The target is copper resistance protein CopC from Alphaproteobacteria.

Target sequence: MNHFLKLLTLVSFGTAVFSQALAHSDIEMTIPDNEAILEEVPETITIHMISKVRLTKVEMQYEDHPIVKIDISEYKKFQKEFTLTIETMGAGIYGIFWRALGQDGHPMNGSFTFTVIE

Starting nanobody, numbered sequentially along the chain: QVQLVESGGGSVQAGGSLRLSCAASGSTRFIRAMAWFRQAPGKGREGVAVISKKTYYADAVKGRFTISQDNAKNTLYLQMNSLKPEDTAMYYCAAMNLDITEDEFENPDYYEYWGQGTQVTVSS

Predicted complex (target, then binder):
Amino acid sequence: MNHFLKLLTLVSFGTAVFSQALAHSDIEMTIPDNEAILEEVPETITIHMISKVRLTKVEMQYEDHPIVKIDISEYKKFQKEFTLTIETMGAGIYGIFWRALGQDGHPMNGSFTFTVIE
Amino acid sequence: QVQLVESGGGSVQAGGSLRLSCAASGSTRFIRAMAWFRQAPGKGREGVAVISKKTYYADAVKGRFTISQDNAKNTLYLQMNSLKPEDTAMYYCAAMNLDITEDEFENPDYYEYWGQGTQVTVSS
């Protein structure tokens, strides 16, 4: 009983942590955190990559509104951290979708969401 | 987070058919592309088909495989007809929160979420 219980607990914990990390394998962190719940719409978002990348596209979707492009024109070189201004749309769910190139030229992409409550 | 769980794999004789399913759960609101990939032992992960704004198929499966999904986009299907031994592989469901183009869909690096896979074995 105890040996199987200990084994199952370790496997479950390790698997859950690994699965979360692998879902955003190229991201070190975002601000807001993925799936964050906020009381105010942030004026900026930050994406911090594990390695240097060149951003090629960032899009935002507020609720079911049309997708809008976020201005990335000031970020033209390979770097790890990007702070981007977003349009404030009000309370609701926000999706952020990004594309980049690694230094070896391979494509990368990811997303994160946050929710603003009133 | 999105979780993907495949089912419907198995063993069949050449010429047979199988239907794969992939159930998506979790934060599925922003999914814009869902795809099937496959991997034979010792080979890289190969794109099979995608539903995005448009539907695309790899040349090797055109006319034999049909990708589809339900209206809620929570379940992805792959109908595989006229199966050949070279279709033997682990089949993976994949998804992402971006639209994908014909030139991009076969590249696994674009896809954010992956299932654990379901084995398909086609014997001669």
């Amino acid at each position: 009983m105890n040996h199987f219980l200990k084994l199952l607990t370790l496997v479950s914990f390790g698997t859950a942590v690994f699965s979360q990390a692998l879902a955003h394998s190229d991201i070190e962190m975002t601000i807001p955190d993925n799936e964050a719940i906020l009381e105010e719409v942030p004026e900026t978002i930050t994406i911090h990559m594990i390695s240097k990348v060149r951003l090629t596209k960032v899009e935002m979707q507020y609720e079911d509104h049309p997708i809008v492009k976020i201005d990335i024109s000031e970020y033209k070189k390979f770097q790890k951290e990007f702070t981007l201004t977003i349009e404030t749309m009000g309370a609701g769910i926000y999706g952020i979708f990004w594309r980049a190139l690694g230094q070896d030229g391979h494509p990368m992409n990811g997303s994160f969401t946050f929710t603003v409550i009133e | 987070q999105v979780q993907l769980v495949e089912s419907g794999g198995g063993s069949v004789q050449a010429g047979g058919s199988l239907r794969l399913s992939c159930a998506a759960s979790g934060s599925t609101r922003f999914i814009r592309a869902m795809a099937w990939f496959r991997q034979a032992p010792g080979k890289g992960r190969e794109g099979v088909a995608v539903i995005s704004k448009k539907t695309y198929y790899a040349d090797a499966v055109k006319g034999r495989f049909t990708i589809s999904q339900d209206n809620a986009k929570n379940t992805l299907y792959l109908q595989m007809n006229s199966l050949k031994p070279e279709d033997t592989a682990m089949y993976y469901c994949a998804a992402m929160n971006l639209d994908i183009t014909e030139d991009e869909f076969e590249n696994p690096d674009y896809y954010e979420y992956w299932g654990q896979g379901t084995q398909v074995t086609v014997s001669s």

Every complex here is a computer model, and every binding outcome is a prediction from those models rather than a measurement.

Q: In the binder's CDR1, F30 rests against target Q61, I93, Y94, G95, F97 and T113, while D109 in CDR3 grazes target H106, P107 and N109. What does F30I/D109Q do?

A: Predicted binding is reduced, and the model finds no reliable placement for the nanobody. Isoleucine may cover this broad patch less well than a ring, but either substitution could be responsible. The starting design remains the baseline.

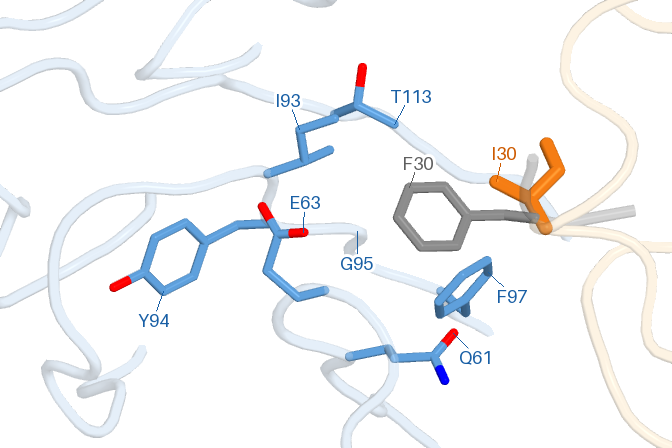
F30I near target Q61, I93 and F97, with the old side chain gray, the new one orange and target residues blue. The close-ups each come from a single predicted structure, whose polar contacts are dashed; the description keeps to bonds found in a majority of the models.

Q: Binder N97, in CDR3, lies against target F97 and S111 and hydrogen-bonds to the serine. What happens with N97G?

A: The modelled interface improves, and N97G enters the baseline. Glycine only brushes target F97, and binder Y110 loses a backbone hydrogen bond to target N109. However, binder M96 now meets that asparagine, and binder L98 reaches target K57 and E59. The loop may be settling into a better fit.

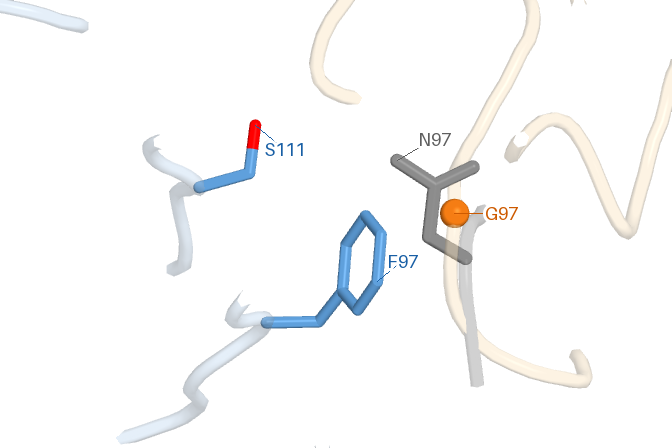
N97G with target F97 and S111.

Q: Next along CDR3, L98 sits against target K57, E59, F97 and R99. How does L98Y fare?

A: It is predicted to bind much worse, with no dependable bound arrangement, so L98 stays. Either the larger ring or its polar hydroxyl could be a poor match for this site.

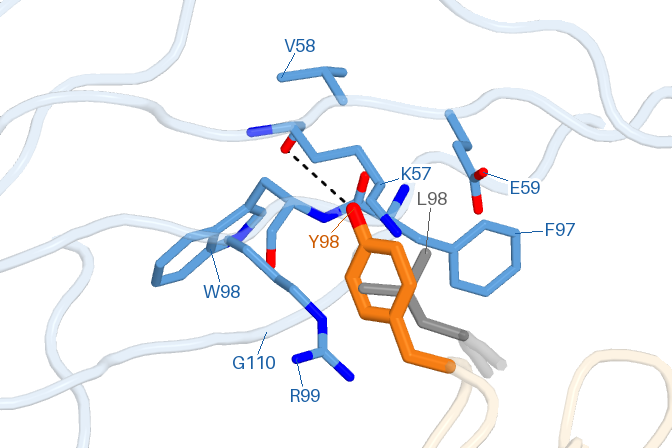
L98Y with target K57, E59, F97 and R99.

Q: E112 in CDR3 contacts target H24, G110 and S111, hydrogen-bonding to both the backbone and side chain of the serine. What follows from E112Q?

A: The modelled interface deteriorates sharply, leaving the nanobody's position uncertain, and E112 is kept. Glutamine is similar in size but neutral, and replaces an acceptor oxygen with a donor group. The bonds to the serine probably depend on the carboxylate.

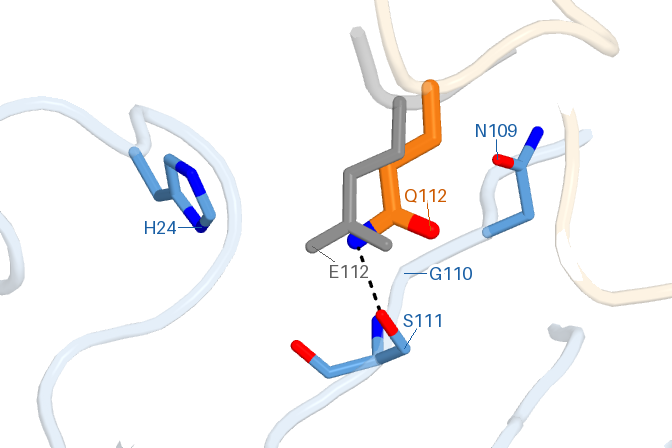
E112Q with target H24, G110 and S111.

Q: Binder M96, in CDR3, leans on target N109. What is the effect of M96T?

A: Predicted binding is greatly reduced, and no convincing complex emerges. Threonine branches close to the backbone and might disturb the loop, though the contacts do not establish a cause. M96 is retained.

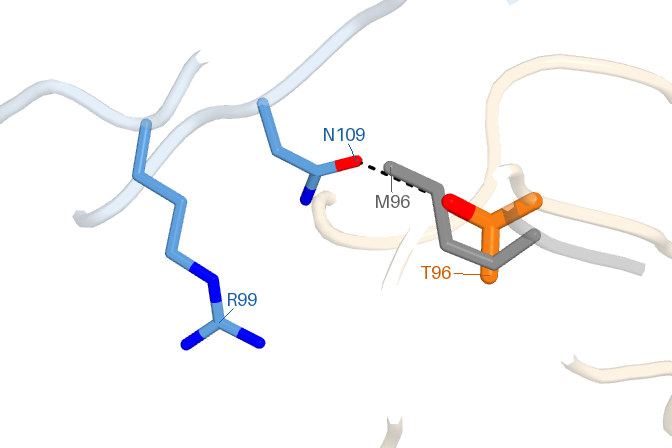
M96T with target R99 and N109.

Q: The baseline's G97 makes only glancing contact with target F97. What does G97H bring?

A: This design is predicted to bind better and becomes the baseline. Histidine presses against target F97 and S111 and hydrogen-bonds to the serine, while binder E112 loses its packing there. Asparagine made similar contacts yet trailed glycine, so the gain plausibly comes from how the ring fits more than from the hydrogen bond alone.

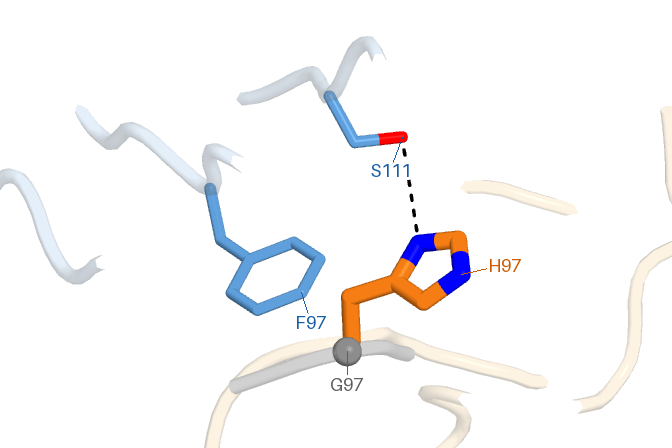
G97H with target F97 and S111.

Q: Binder L98 still contacts target K57, E59, F97 and R99. How does this round's L98N compare?

A: The modelled interface deteriorates, and leucine stays. Asparagine merely skims target F97, W98, R99, N109 and G110. Nearby contacts reshuffle, with binder D99 and Y110 gaining backbone hydrogen bonds and binder D109 losing one. The site seems to prefer nonpolar bulk to a short amide.

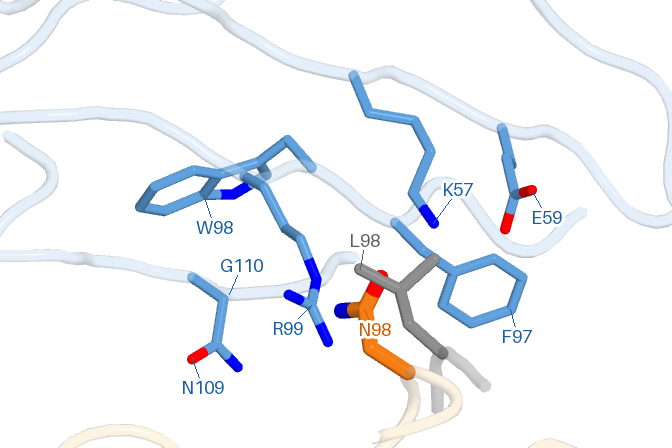
L98N with target K57, E59, F97 and R99.

Q: In CDR3, H97 contacts target F97 and S111, and E104 forms a salt bridge with target R99. What comes of H97L/E104W?

A: The pair is predicted to bind far worse, without a trustworthy docking arrangement, and is dropped. Leucine cannot make histidine's hydrogen bond, and tryptophan cannot form the salt bridge. Their separate effects are unknown.

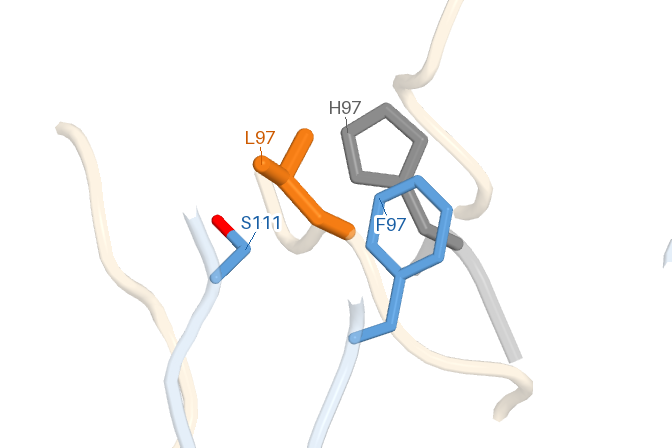
H97L with target F97 and S111.

Q: I100, also in CDR3, only brushes target R99. What happens with its isomer, in I100L?

A: Predicted binding is strongly reduced, so I100 remains. Leucine brushes the same arginine, and binder Q1 even gains a hydrogen bond to target E35. The contacts do not explain the loss.

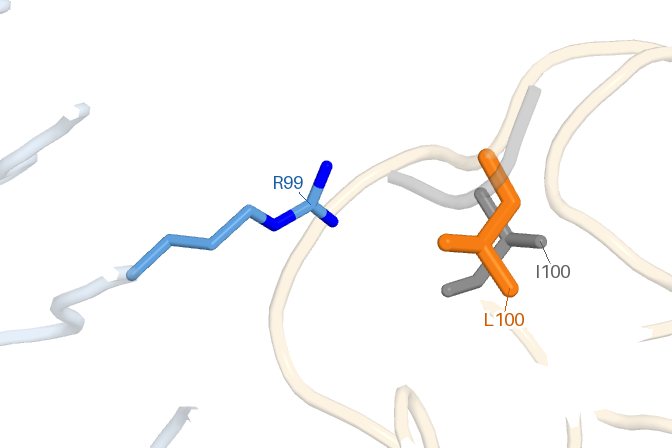
I100L with target R99.

Q: Y110 in the binder's CDR3 lies against target R99 and P107. How does Y110H do?

A: The modelled interface deteriorates severely, and the nanobody cannot be placed reliably. Histidine's smaller, more polar ring probably covers the arginine and proline less well. The baseline keeps Y110.

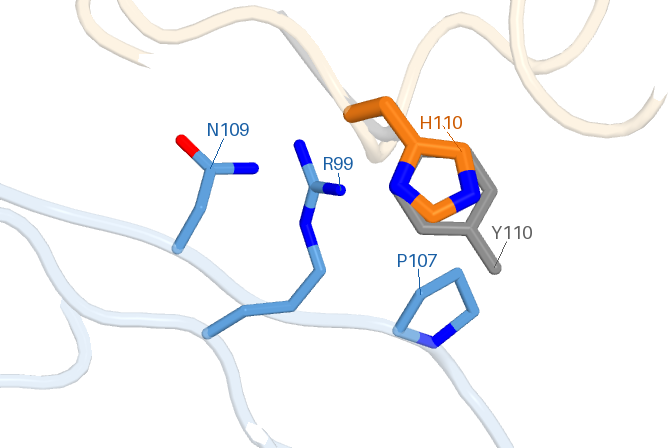
Y110H, overlaid on the earlier design's pose, with target R99, P107 and N109.

Q: Back at binder L98, against target K57, E59, F97 and R99, what does L98F do?

A: Predicted binding is improved, and F98 joins the baseline. The ring keeps leucine's partners and adds target W98. Binder Y110 regains its backbone bond to target N109, while binder M96 loses its packing there. A nonpolar ring likely fills the site better, which suggests that tyrosine's difficulty was its hydroxyl.

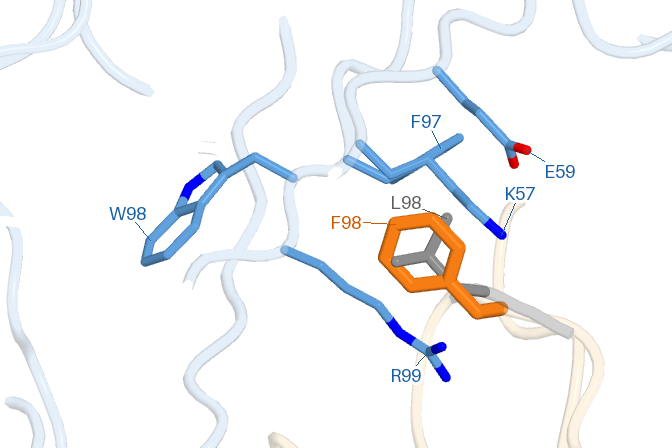
L98F with target K57, E59, F97, W98 and R99.

Q: Binder F30 still spans target Q61, I93, Y94, G95, F97 and T113. What is the result of F30Q?

A: The variant is predicted to bind much worse and has no well-defined bound position. A flexible, polar amide is probably a poor cover for this largely nonpolar patch. F30 stays.

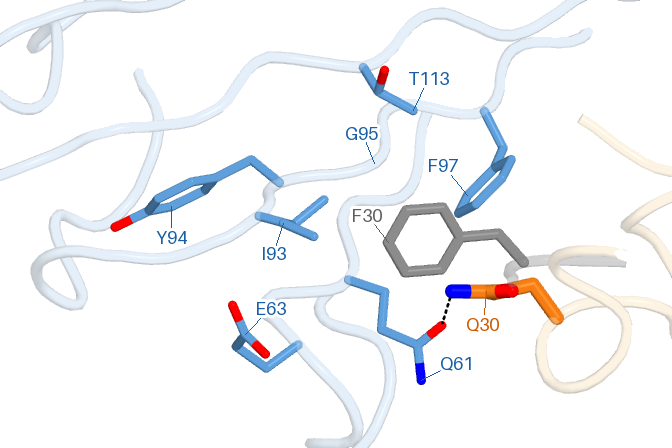
F30Q with target Q61, I93, Y94, G95, F97 and T113.

Q: K54 in CDR2 has no consistent contact with the target, and M96 in CDR3 now just grazes target R99. What about K54D/M96D?

A: The modelled interface improves, and both substitutions are carried forward. Binder D96 hydrogen-bonds to target N109, as binder D109 loses its backbone bond to that residue. D54 still has no lasting contact. The new bond, or negative charge near target R99, may help, but neither substitution is tested alone.

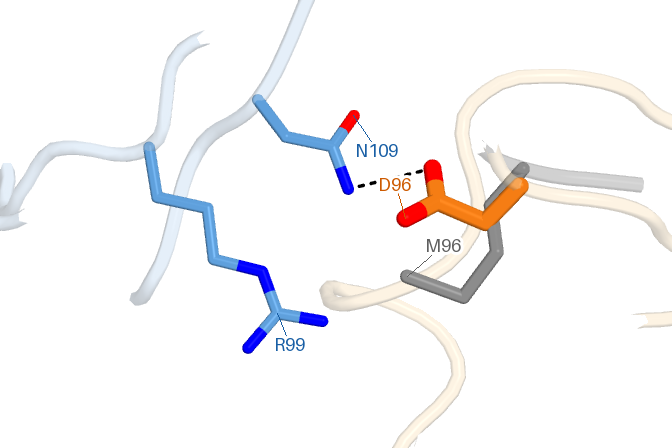
M96D with target R99 and N109.

Q: Binder F30 covers the patch around target I93 and F97, and binder D109 rests on target P107. How does F30S/D109V turn out?

A: Predicted binding is reduced, and the baseline stands. Serine touches only target F97, while valine contacts target H24 and P107. Binder R29 gains packing on target D64 but loses I93 and its salt bridge to E63, and binder Q1 loses its backbone bond to target E35. Removing the ring may loosen the CDR1 side, although valine's share is unknown.

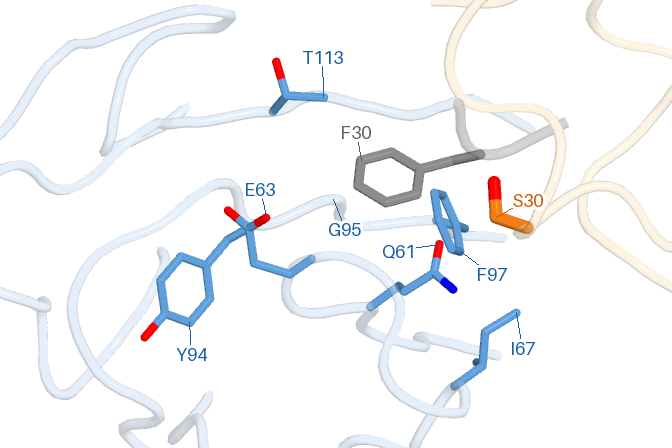
F30S with target Q61, Y94, G95, F97 and T113.

Q: Binder F30 occupies that same patch, and binder F98 meets target K57, E59, F97, W98 and R99. What does F30T/F98R produce?

A: The modelled interface deteriorates greatly, no credible complex forms, and neither substitution is kept. Both rings that contact target F97 are gone, and the new arginine could be repelled by target K57 and R99. This round cannot separate those effects.

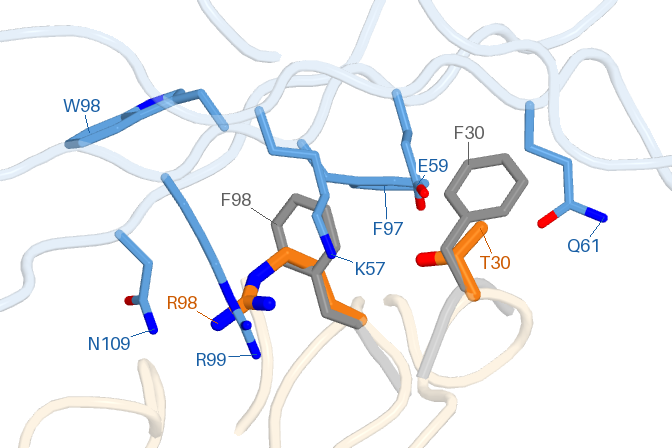
F98R and F30T, overlaid on the earlier design's pose, with target K57, Q61, F97 and R99.

Q: Binder F30 again starts against target Q61, I93, Y94, G95, F97 and T113. What happens with F30L?

A: It is predicted to bind worse, so F30 is retained. Leucine keeps only target Q61 and F97. Binder R29 loses its contacts with target E63 and I93, and binder Q1 its backbone bond to target E35. Nonpolar character alone seems insufficient here without the ring's breadth.

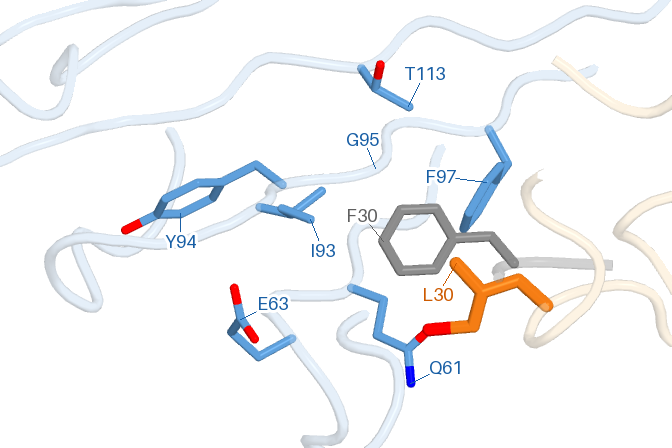
F30L with target Q61, I93, Y94, G95, F97 and T113.

Q: Binder F98 lies against target K57, E59, F97, W98 and R99. How does F98Q compare?

A: Predicted binding is heavily reduced, and F98 stays. Glutamine still contacts target F97 and R99 and hydrogen-bonds to the backbone of W98, and binder D99 gains a backbone bond to target R99. But the packing on target K57 and E59 disappears, and the added polar bonds apparently cannot replace the ring.

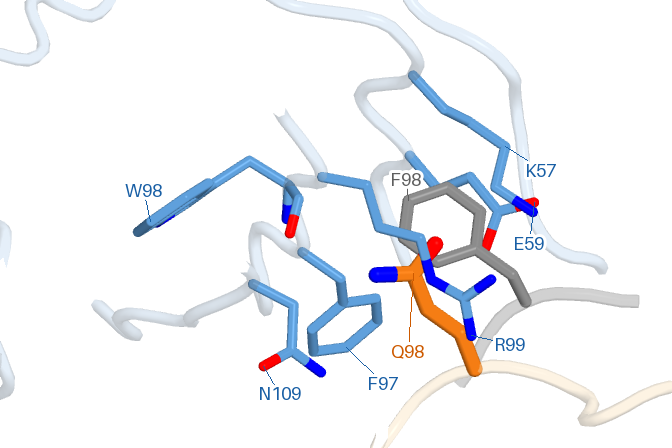
F98Q with target K57, E59, F97, W98 and R99.

The best design overall carries K54D/M96D/N97H/L98F. It is predicted to bind far better than the start, with a confidently modelled interface.

Final sequence: QVQLVESGGGSVQAGGSLRLSCAASGSTRFIRAMAWFRQAPGKGREGVAVISKDTYYADAVKGRFTISQDNAKNTLYLQMNSLKPEDTAMYYCAADHFDITEDEFENPDYYEYWGQGTQVTVSS

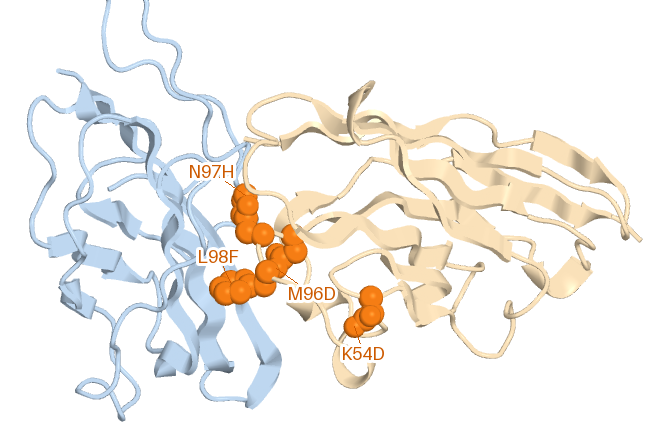
The final complex, with the target pale blue, the binder pale orange and side chains that differ from the start as orange spheres.

Against this face of CopC, the predictions favor phenylalanine at binder positions 30 and 98, both touching target F97. They favor histidine at 97 and glutamate at 112 to engage target S111, and tyrosine at 110 over target R99 and P107. Aspartate at 96, bonded to target N109, is supported only together with K54D.

The final model also has salt bridges from binder R29 to target E63 and D64, binder R32 to target E59, and binder E104 to target R99, though none is tested alone. The predictions argue against smaller or polar residues at 30, amides or tyrosine at 98, threonine at 96, histidine at 110 and glutamine at 112. They also favor keeping binder I100, where even a swap to leucine is costly despite its minimal contact with the target.